The target is a DUF3990 domain-containing protein from Bacillus.

Target sequence: MNIKFNSQHYLYHGTIDLYGDLIEQNGIRIIQRTDNGVDFGAGFYLSSHDTELAVRTAIRRTEKTPPPSDEMLKLLGMSRMEFLVKRNNEGFKPVVLKFQINDYEAWNVKKHLQFCIDDEEWQKHVWKWRRRNGAPQIDTTFGPVADNGLRGASHVDILAIQNANQIAIHNQETADLLNLLEVKPC

Starting binder: DRRLDRRERRLFDDLLDHLLDKYGDIRRDPRRRERFIRYLYDAFLRYKGSPNFARLFEREAERFDRRHR

The predicted pose of the binder on its target:
Amino acid sequence: MNIKFNSQHYLYHGTIDLYGDLIEQNGIRIIQRTDNGVDFGAGFYLSSHDTELAVRTAIRRTEKTPPPSDEMLKLLGMSRMEFLVKRNNEGFKPVVLKFQINDYEAWNVKKHLQFCIDDEEWQKHVWKWRRRNGAPQIDTTFGPVADNGLRGASHVDILAIQNANQIAIHNQETADLLNLLEVKPC
Amino acid sequence: DRRLDRRERRLFDDLLDHLLDKYGDIRRDPRRRERFIRYLYDAFLRYKGSPNFARLFEREAERFDRRHR
Repeated sequence: MNIKFNSQHYLYHGTIDLYGDLIEQNGIRIIQRTDNGVDFGAGFYLSSHDTELAVRTAIRRTEKTPPPSDEMLKLLGMSRMEFLVKRNNEGFKPVVLKFQINDYEAWNVKKHLQFCIDDEEWQKHVWKWRRRNGAPQIDTTFGPVADNGLRGASHVDILAIQNANQIAIHNQETADLLNLLEVKPC
Repeated sequence: DRRLDRRERRLFDDLLDHLLDKYGDIRRDPRRRERFIRYLYDAFLRYKGSPNFARLFEREAERFDRRHR
């Protein structure tokens, strides 16, 4: 079952101001690889209900900002050395980006994978993609946010955070359907 | 070290970790690694206020690598 969106749905992304400025200037740029395992594989992650999760994520990312990938550094026009110096000397500010999908017909025909509950299929999917650097061969993945504090030898150890859902957008063509409405400091 | 405050020490450690990953041959040789760390510490103290710090500090690491291969 595909998630349908209309003009009444907003999507939120919490990040540091450095990445928010890049997105405001250049749009979303999908990076097909990640250096850290993420729940649904490489992509651009958003929440759909309100800003609460996005705000918490933005703040967390300013408190601990891992160095970005080489591809992200190229987009930023920075060396890794320059990033580490900026992080230490200036730090970053949390921002929330608000997006809207205007062309919902183009969105609705994309290949959407949806996990409505935190069942074993969701657990297997998160466990699989947290161990991979790439993106799945689908356009979006929607489902519960996985708890990062639990690790184990099998998928059954993957547990959901209560009342938190996310959507990952895995390719540029799908990301281009998102229209940025505002960048708001936290 | 007492010449670096906590914030400066954290930056130095981050930069050193990055450079040891970049120069794996130096990392794997304990004597060269010790000399590299000392050299970088002196470079850090020398350049730590410069608006060009990142470029100058990386240049010193490259200079060390060329001279001590």

All structures and outcomes described here are computed, and none has been measured experimentally.

## Round 1: positions 15, 19 and 58

The binder's leucines 15 and 19 go to isoleucine, and glutamate 58 to asparagine. The predicted effect is strongly negative, with no reliable pose. All three original residues pack against the target's Met81, and Leu15 also reaches Leu84. Earlier side-chain branching or the lost charge may spoil this fit. The starting design remains the reference.

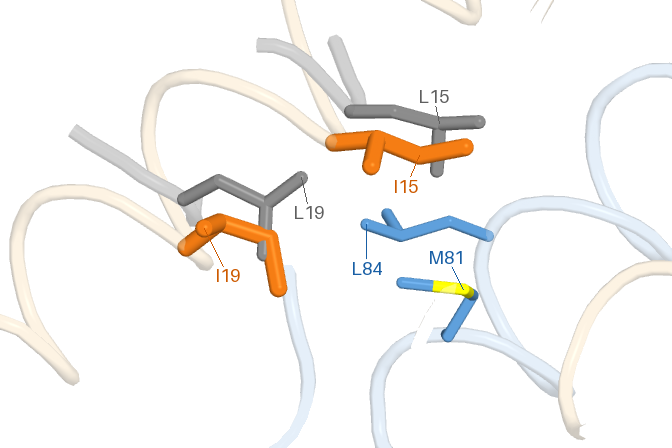
Binder mutations to Ile15 and Ile19 beside target Met81 and Leu84, with old side chains gray, new ones orange and target residues blue. Dashes in these pictures mark polar contacts in a single prediction; the description keeps to bonds found in a majority of the models.

## Round 2: positions 7, 14, 18 and 26

Arginine 7 changes to aspartate, aspartate 14 to tyrosine, histidine 18 to phenylalanine and isoleucine 26 to glycine. This is expected to hurt badly, and the binder cannot be placed confidently. In the reference's first helix, Arg7 hydrogen-bonds to the target's Asn89 backbone, Asp14 forms a salt bridge with Arg87, and His18 rests on Arg80. Ile26 makes no lasting target contact, though glycine could loosen the second helix.

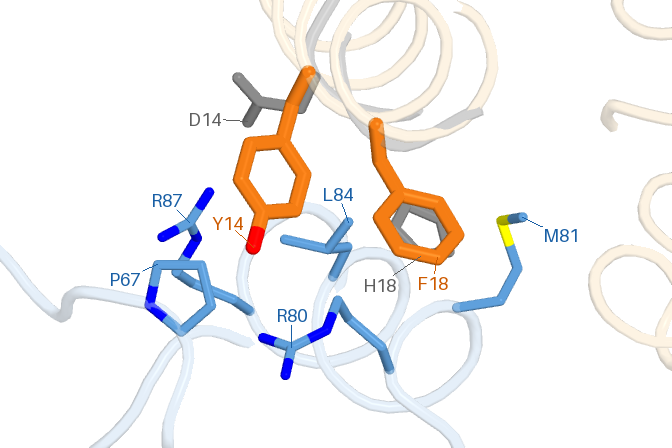
Binder Phe18 and Tyr14, overlaid on the reference pose, near target Arg80, Met81, Leu84 and Arg87.

## Round 3: positions 7 and 10

Mutating arginine 7 to asparagine and arginine 10 to glutamate is predicted to be tolerated. Asn7 trades the bond to the target's Asn89 for hydrogen bonds with Asn88, a plausibly even exchange. Position 10 only grazes Asn88 with either charge. The reference stands.

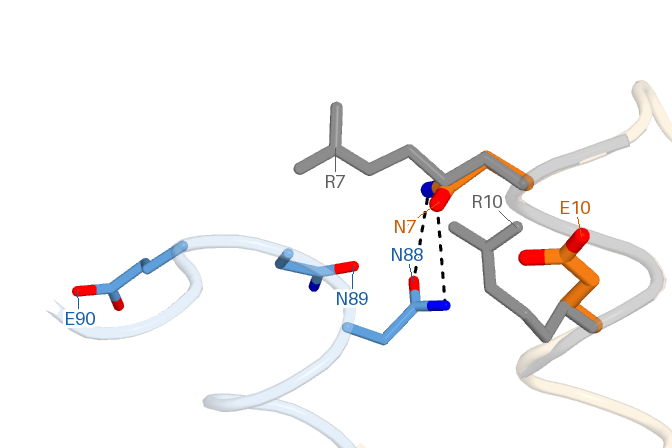
Binder Asn7 and Glu10 beside target Asn88, Asn89 and Glu90.

## Round 4: positions 5 and 8

Aspartate 5 becomes threonine and glutamate 8 becomes aspartate. The predicted effect is neutral. These binder positions, in the opening loop and first helix, have no steady hold on the target before or after, and neither mutation is kept.

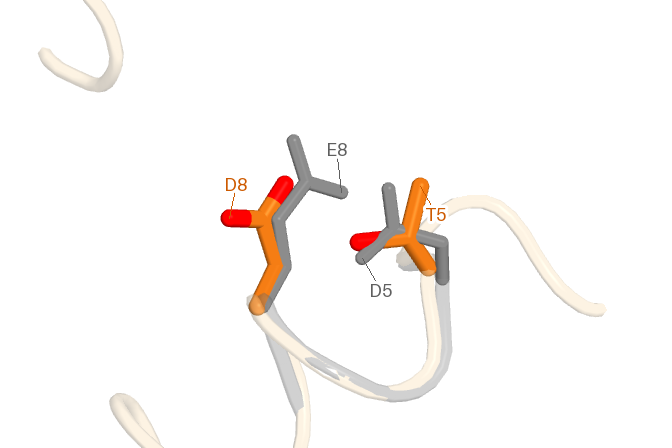
Binder Thr5 and Asp8, with no target residue close enough to draw.

## Round 5: positions 7, 18, 54 and 58

Arginine 7 goes to tryptophan, histidine 18 to tyrosine, alanine 54 to tryptophan and glutamate 58 to methionine. The set is predicted to be severely damaging, leaving no dependable pose. In the reference, Ala54 of the fourth helix lies against the target's Met81 and Glu82, where tryptophan may not fit. The contacts of binder Arg7, His18 and Glu58 are also at stake, so the cause is uncertain.

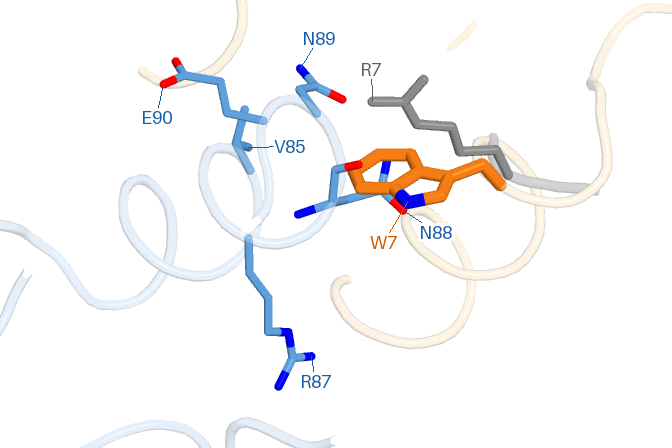
Binder Trp7, overlaid on the reference pose, near target Val85, Asn88 and Asn89.

## Round 6: positions 7, 10 and 58

Arginines 7 and 10 both become asparagine, and glutamate 58 becomes valine. The predicted effect is sharply negative, and no convincing complex forms. Since round 3 tolerates Asn7 and a different replacement at 10, suspicion falls on Val58. It removes an acidic contact with the target's Met81 and suits a helix less well, but it is not tested alone.

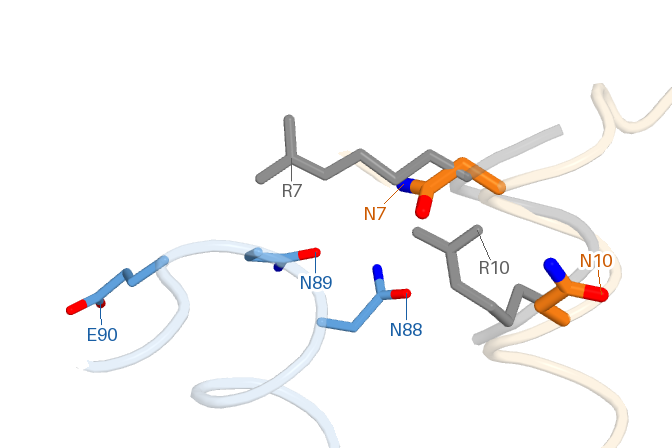
Binder Asn7 and Asn10 near target Asn88, Asn89 and Glu90.

## Round 7: positions 14, 18 and 35

Aspartate 14 changes to threonine, histidine 18 to tyrosine and arginine 35 to leucine. This is expected to help. Thr14 gives up the salt bridge to the target's Arg87 and packs on Leu84. Where histidine meets only Arg80, the larger Tyr18 ring also covers Met81 and Leu84. Position 35, in the third helix, stays off the interface. Broader nonpolar packing may outweigh the lost charge pair, and this design becomes the reference.

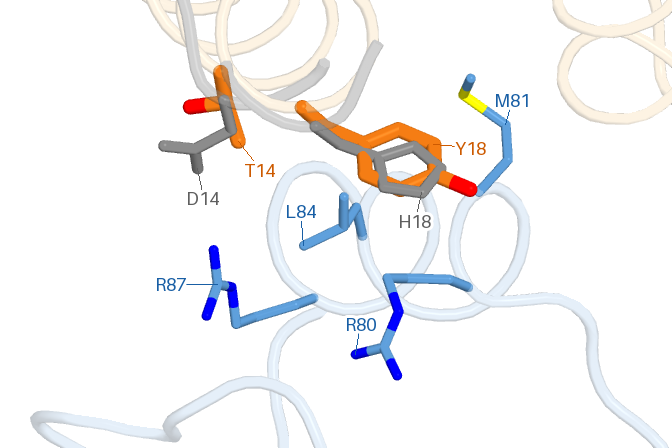
Binder Tyr18 and Thr14 with target Arg80, Met81, Leu84 and Arg87.

## Round 8: positions 2, 14, 15 and 58

Arginine 2 goes to proline, threonine 14 to glutamine, leucine 15 to valine and glutamate 58 to aspartate. The combination is predicted to be advantageous. Gln14, longer than threonine, exchanges packing on the target's Leu84 for a hydrogen bond to Arg87. Though shorter than their predecessors, Val15 still meets Met81 and Leu84, and Asp58 still meets Met81. Position 2 remains clear of the target, while binder Arg7 gains a backbone hydrogen bond with Asn88. The added polar contacts may explain the gain, and all four mutations enter the reference.

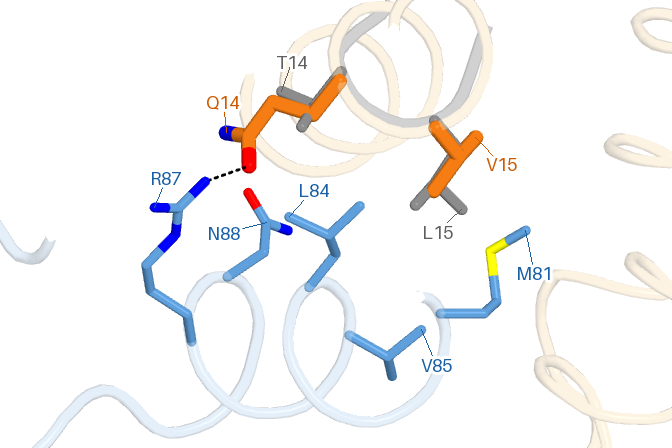
Binder Val15 and Gln14 with target Met81, Leu84, Val85, Arg87 and Asn88.

## Round 9: positions 14, 15, 18 and 52

Glutamine 14 becomes alanine, valine 15 isoleucine, tyrosine 18 histidine and asparagine 52 aspartate. These mutations are expected to hurt. Ala14 cannot hydrogen-bond to the target's Arg87, Ile15 loses Leu84, and His18 misses Met81 while touching Arg80 and Leu84. Binder Arg10 also loses a hydrogen bond it makes to Asn88 in the reference. Loop position 52 has no steady contact either way. The cost probably reflects this thinner interface, and the reference is unchanged.

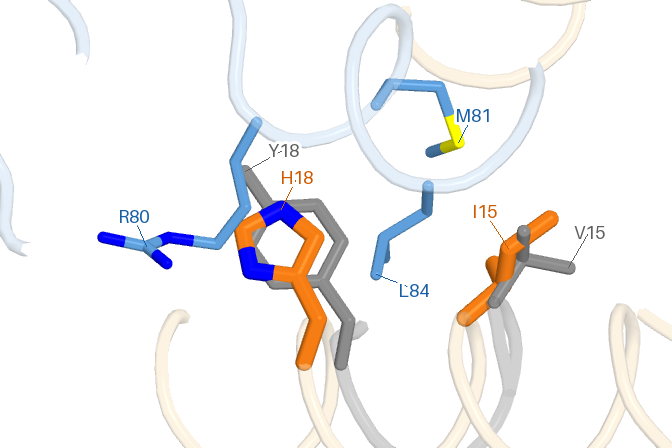
Binder His18 and Ile15 against target Arg80, Met81 and Leu84.

## Round 10: positions 18, 53 and 57

Tyrosine 18 goes to phenylalanine, and phenylalanines 53 and 57 go to tyrosine. The predicted effect is heavily negative, with no trustworthy placement. In the reference, binder Phe53 packs on the target's Val85 and Phe57 on Met81. New hydroxyls could be costly to bury against these nonpolar partners, and removing Tyr18's hydroxyl may also matter.

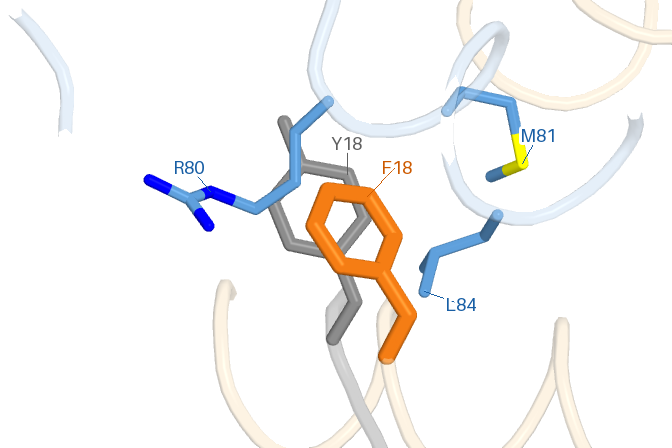
Binder Phe18 near target Arg80, Met81 and Leu84.

## Round 11: positions 11, 19, 53 and 54

Leucine 11 changes to glutamine, leucine 19 to phenylalanine, phenylalanine 53 to tyrosine and alanine 54 to tryptophan. This is predicted to be very damaging, and the pose is unresolved. The reference's Leu11 lies on the target's Val85 and Asn88. Gln11 and Tyr53 would bring polar groups toward Val85, while Phe19 and Trp54 could crowd Met81.

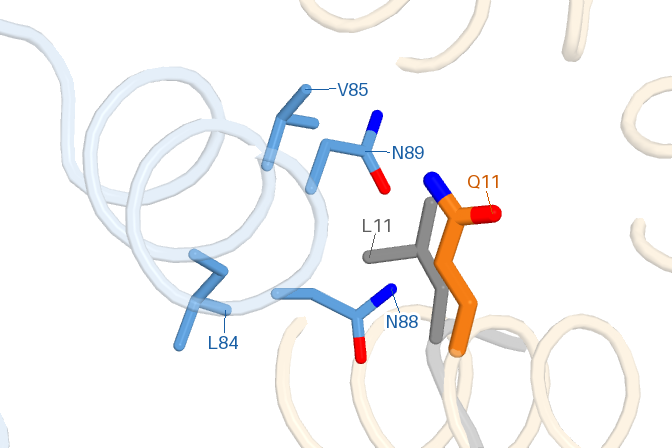
Binder Gln11, overlaid on the reference pose, near target Leu84, Val85, Asn88 and Asn89.

## Round 12: positions 10 and 65

Arginine 10 becomes alanine and aspartate 65 becomes tyrosine. The predicted effect is positive. Ala10 drops arginine's hydrogen bond to the target's Asn88 and merely brushes it, but binder Gln14 now bonds to Asn88 as well as Arg87. The smaller neighbour may give glutamine room. Position 65 has no steady target contact, so the contacts cannot explain any part it plays. Both mutations join the reference.

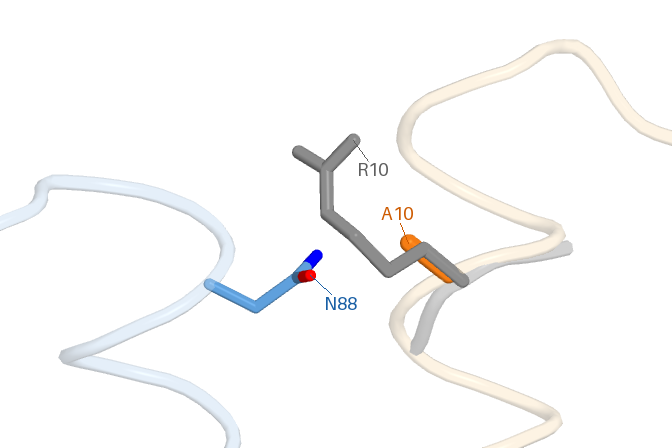
Binder Ala10 beside target Asn88.

## Round 13: positions 18, 19, 53 and 54

Tyrosine 18 goes to phenylalanine, leucine 19 to methionine, phenylalanine 53 to isoleucine and alanine 54 to glycine. This is expected to hurt greatly, and no credible pose emerges. The reference residues cover the target's Arg80, Met81, Glu82, Leu84 and Val85. Ile53 and Gly54 might leave gaps, and glycine could weaken the helix, but the four effects cannot be separated.

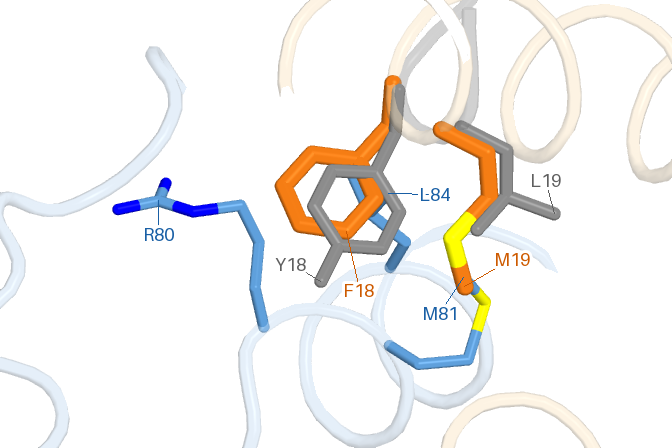
Binder Phe18 and Met19 near target Arg80, Met81 and Leu84.

## Round 14: positions 14 and 15

Changing glutamine 14 to tyrosine and valine 15 to alanine is predicted to be damaging. Tyr14 only skims the target's Leu84, Arg87 and Asn88, forfeiting glutamine's hydrogen bonds. Ala15 keeps Met81 but loses Leu84. Binder Leu11 picks up Leu84, apparently without making up the difference, so the reference holds.

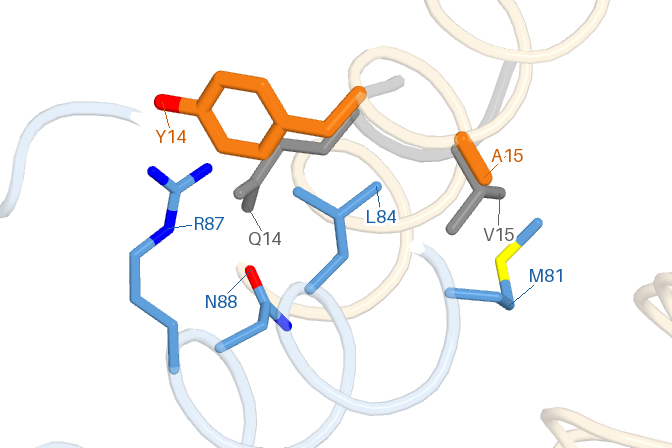
Binder Tyr14 and Ala15 with target Met81, Leu84, Arg87 and Asn88.

## Round 15: positions 18, 19 and 54

Tyrosine 18 becomes phenylalanine, leucine 19 lysine and alanine 54 phenylalanine. The predicted effect is strongly negative, without a well-defined pose. All three reference residues touch the target's Met81. Lys19 would bring a charge to that nonpolar side chain, and Phe54 a ring where only a methyl group sits.

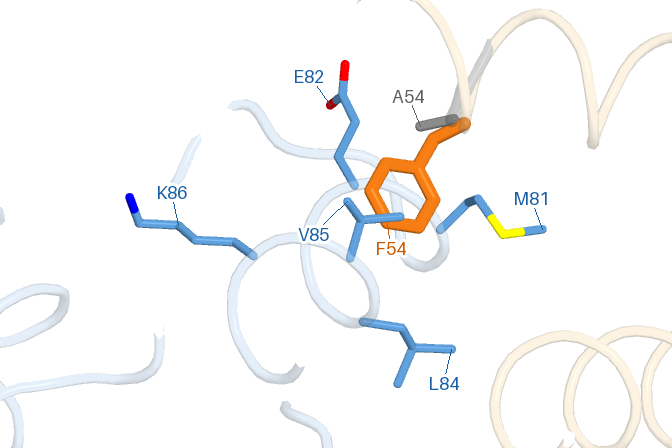
Binder Phe54, overlaid on the reference pose, near target Met81, Glu82 and Val85.

## What the target wants

The best design is that of round 12, which includes the mutations of rounds 7 and 8. It is predicted to be far better than the start, with a confidently modelled interface.

Final binder: DPRLDRRERALFDQVLDYLLDKYGDIRRDPRRRELFIRYLYDAFLRYKGSPNFARLFDREAERFYRRHR

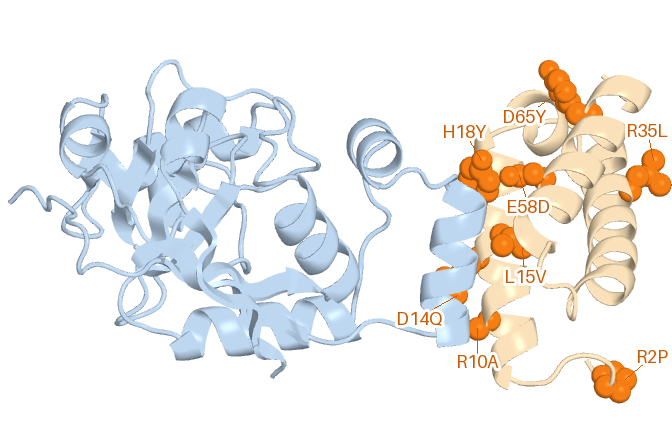
The final complex, with the target pale blue, the binder pale orange and side chains that differ from the start as orange spheres.

The predictions favor a binder whose first and fourth helices pack around the target's helical Met81, Leu84 and Val85. On the first helix, they favor nonpolar Leu11, Val15 and Leu19, with Tyr18 spanning the target's Arg80, Met81 and Leu84. On the fourth, they favor aromatic Phe53 and Phe57, a small Ala54 and an acidic residue at 58. At the polar edge, they favor binder Gln14 bonding to the target's Arg87 and Asn88, a small neighbour at 10, and a hydrogen-bonding residue at 7 for Asn88 or Asn89.

The mutations to avoid are those shared by poorly predicted designs: bulk or glycine at binder position 54, replacements at 19 or 53, uncharged residues at 58, phenylalanine at 18, and isoleucine or alanine at 15. Each appears only alongside other mutations, so these are patterns and no single residue is proven responsible.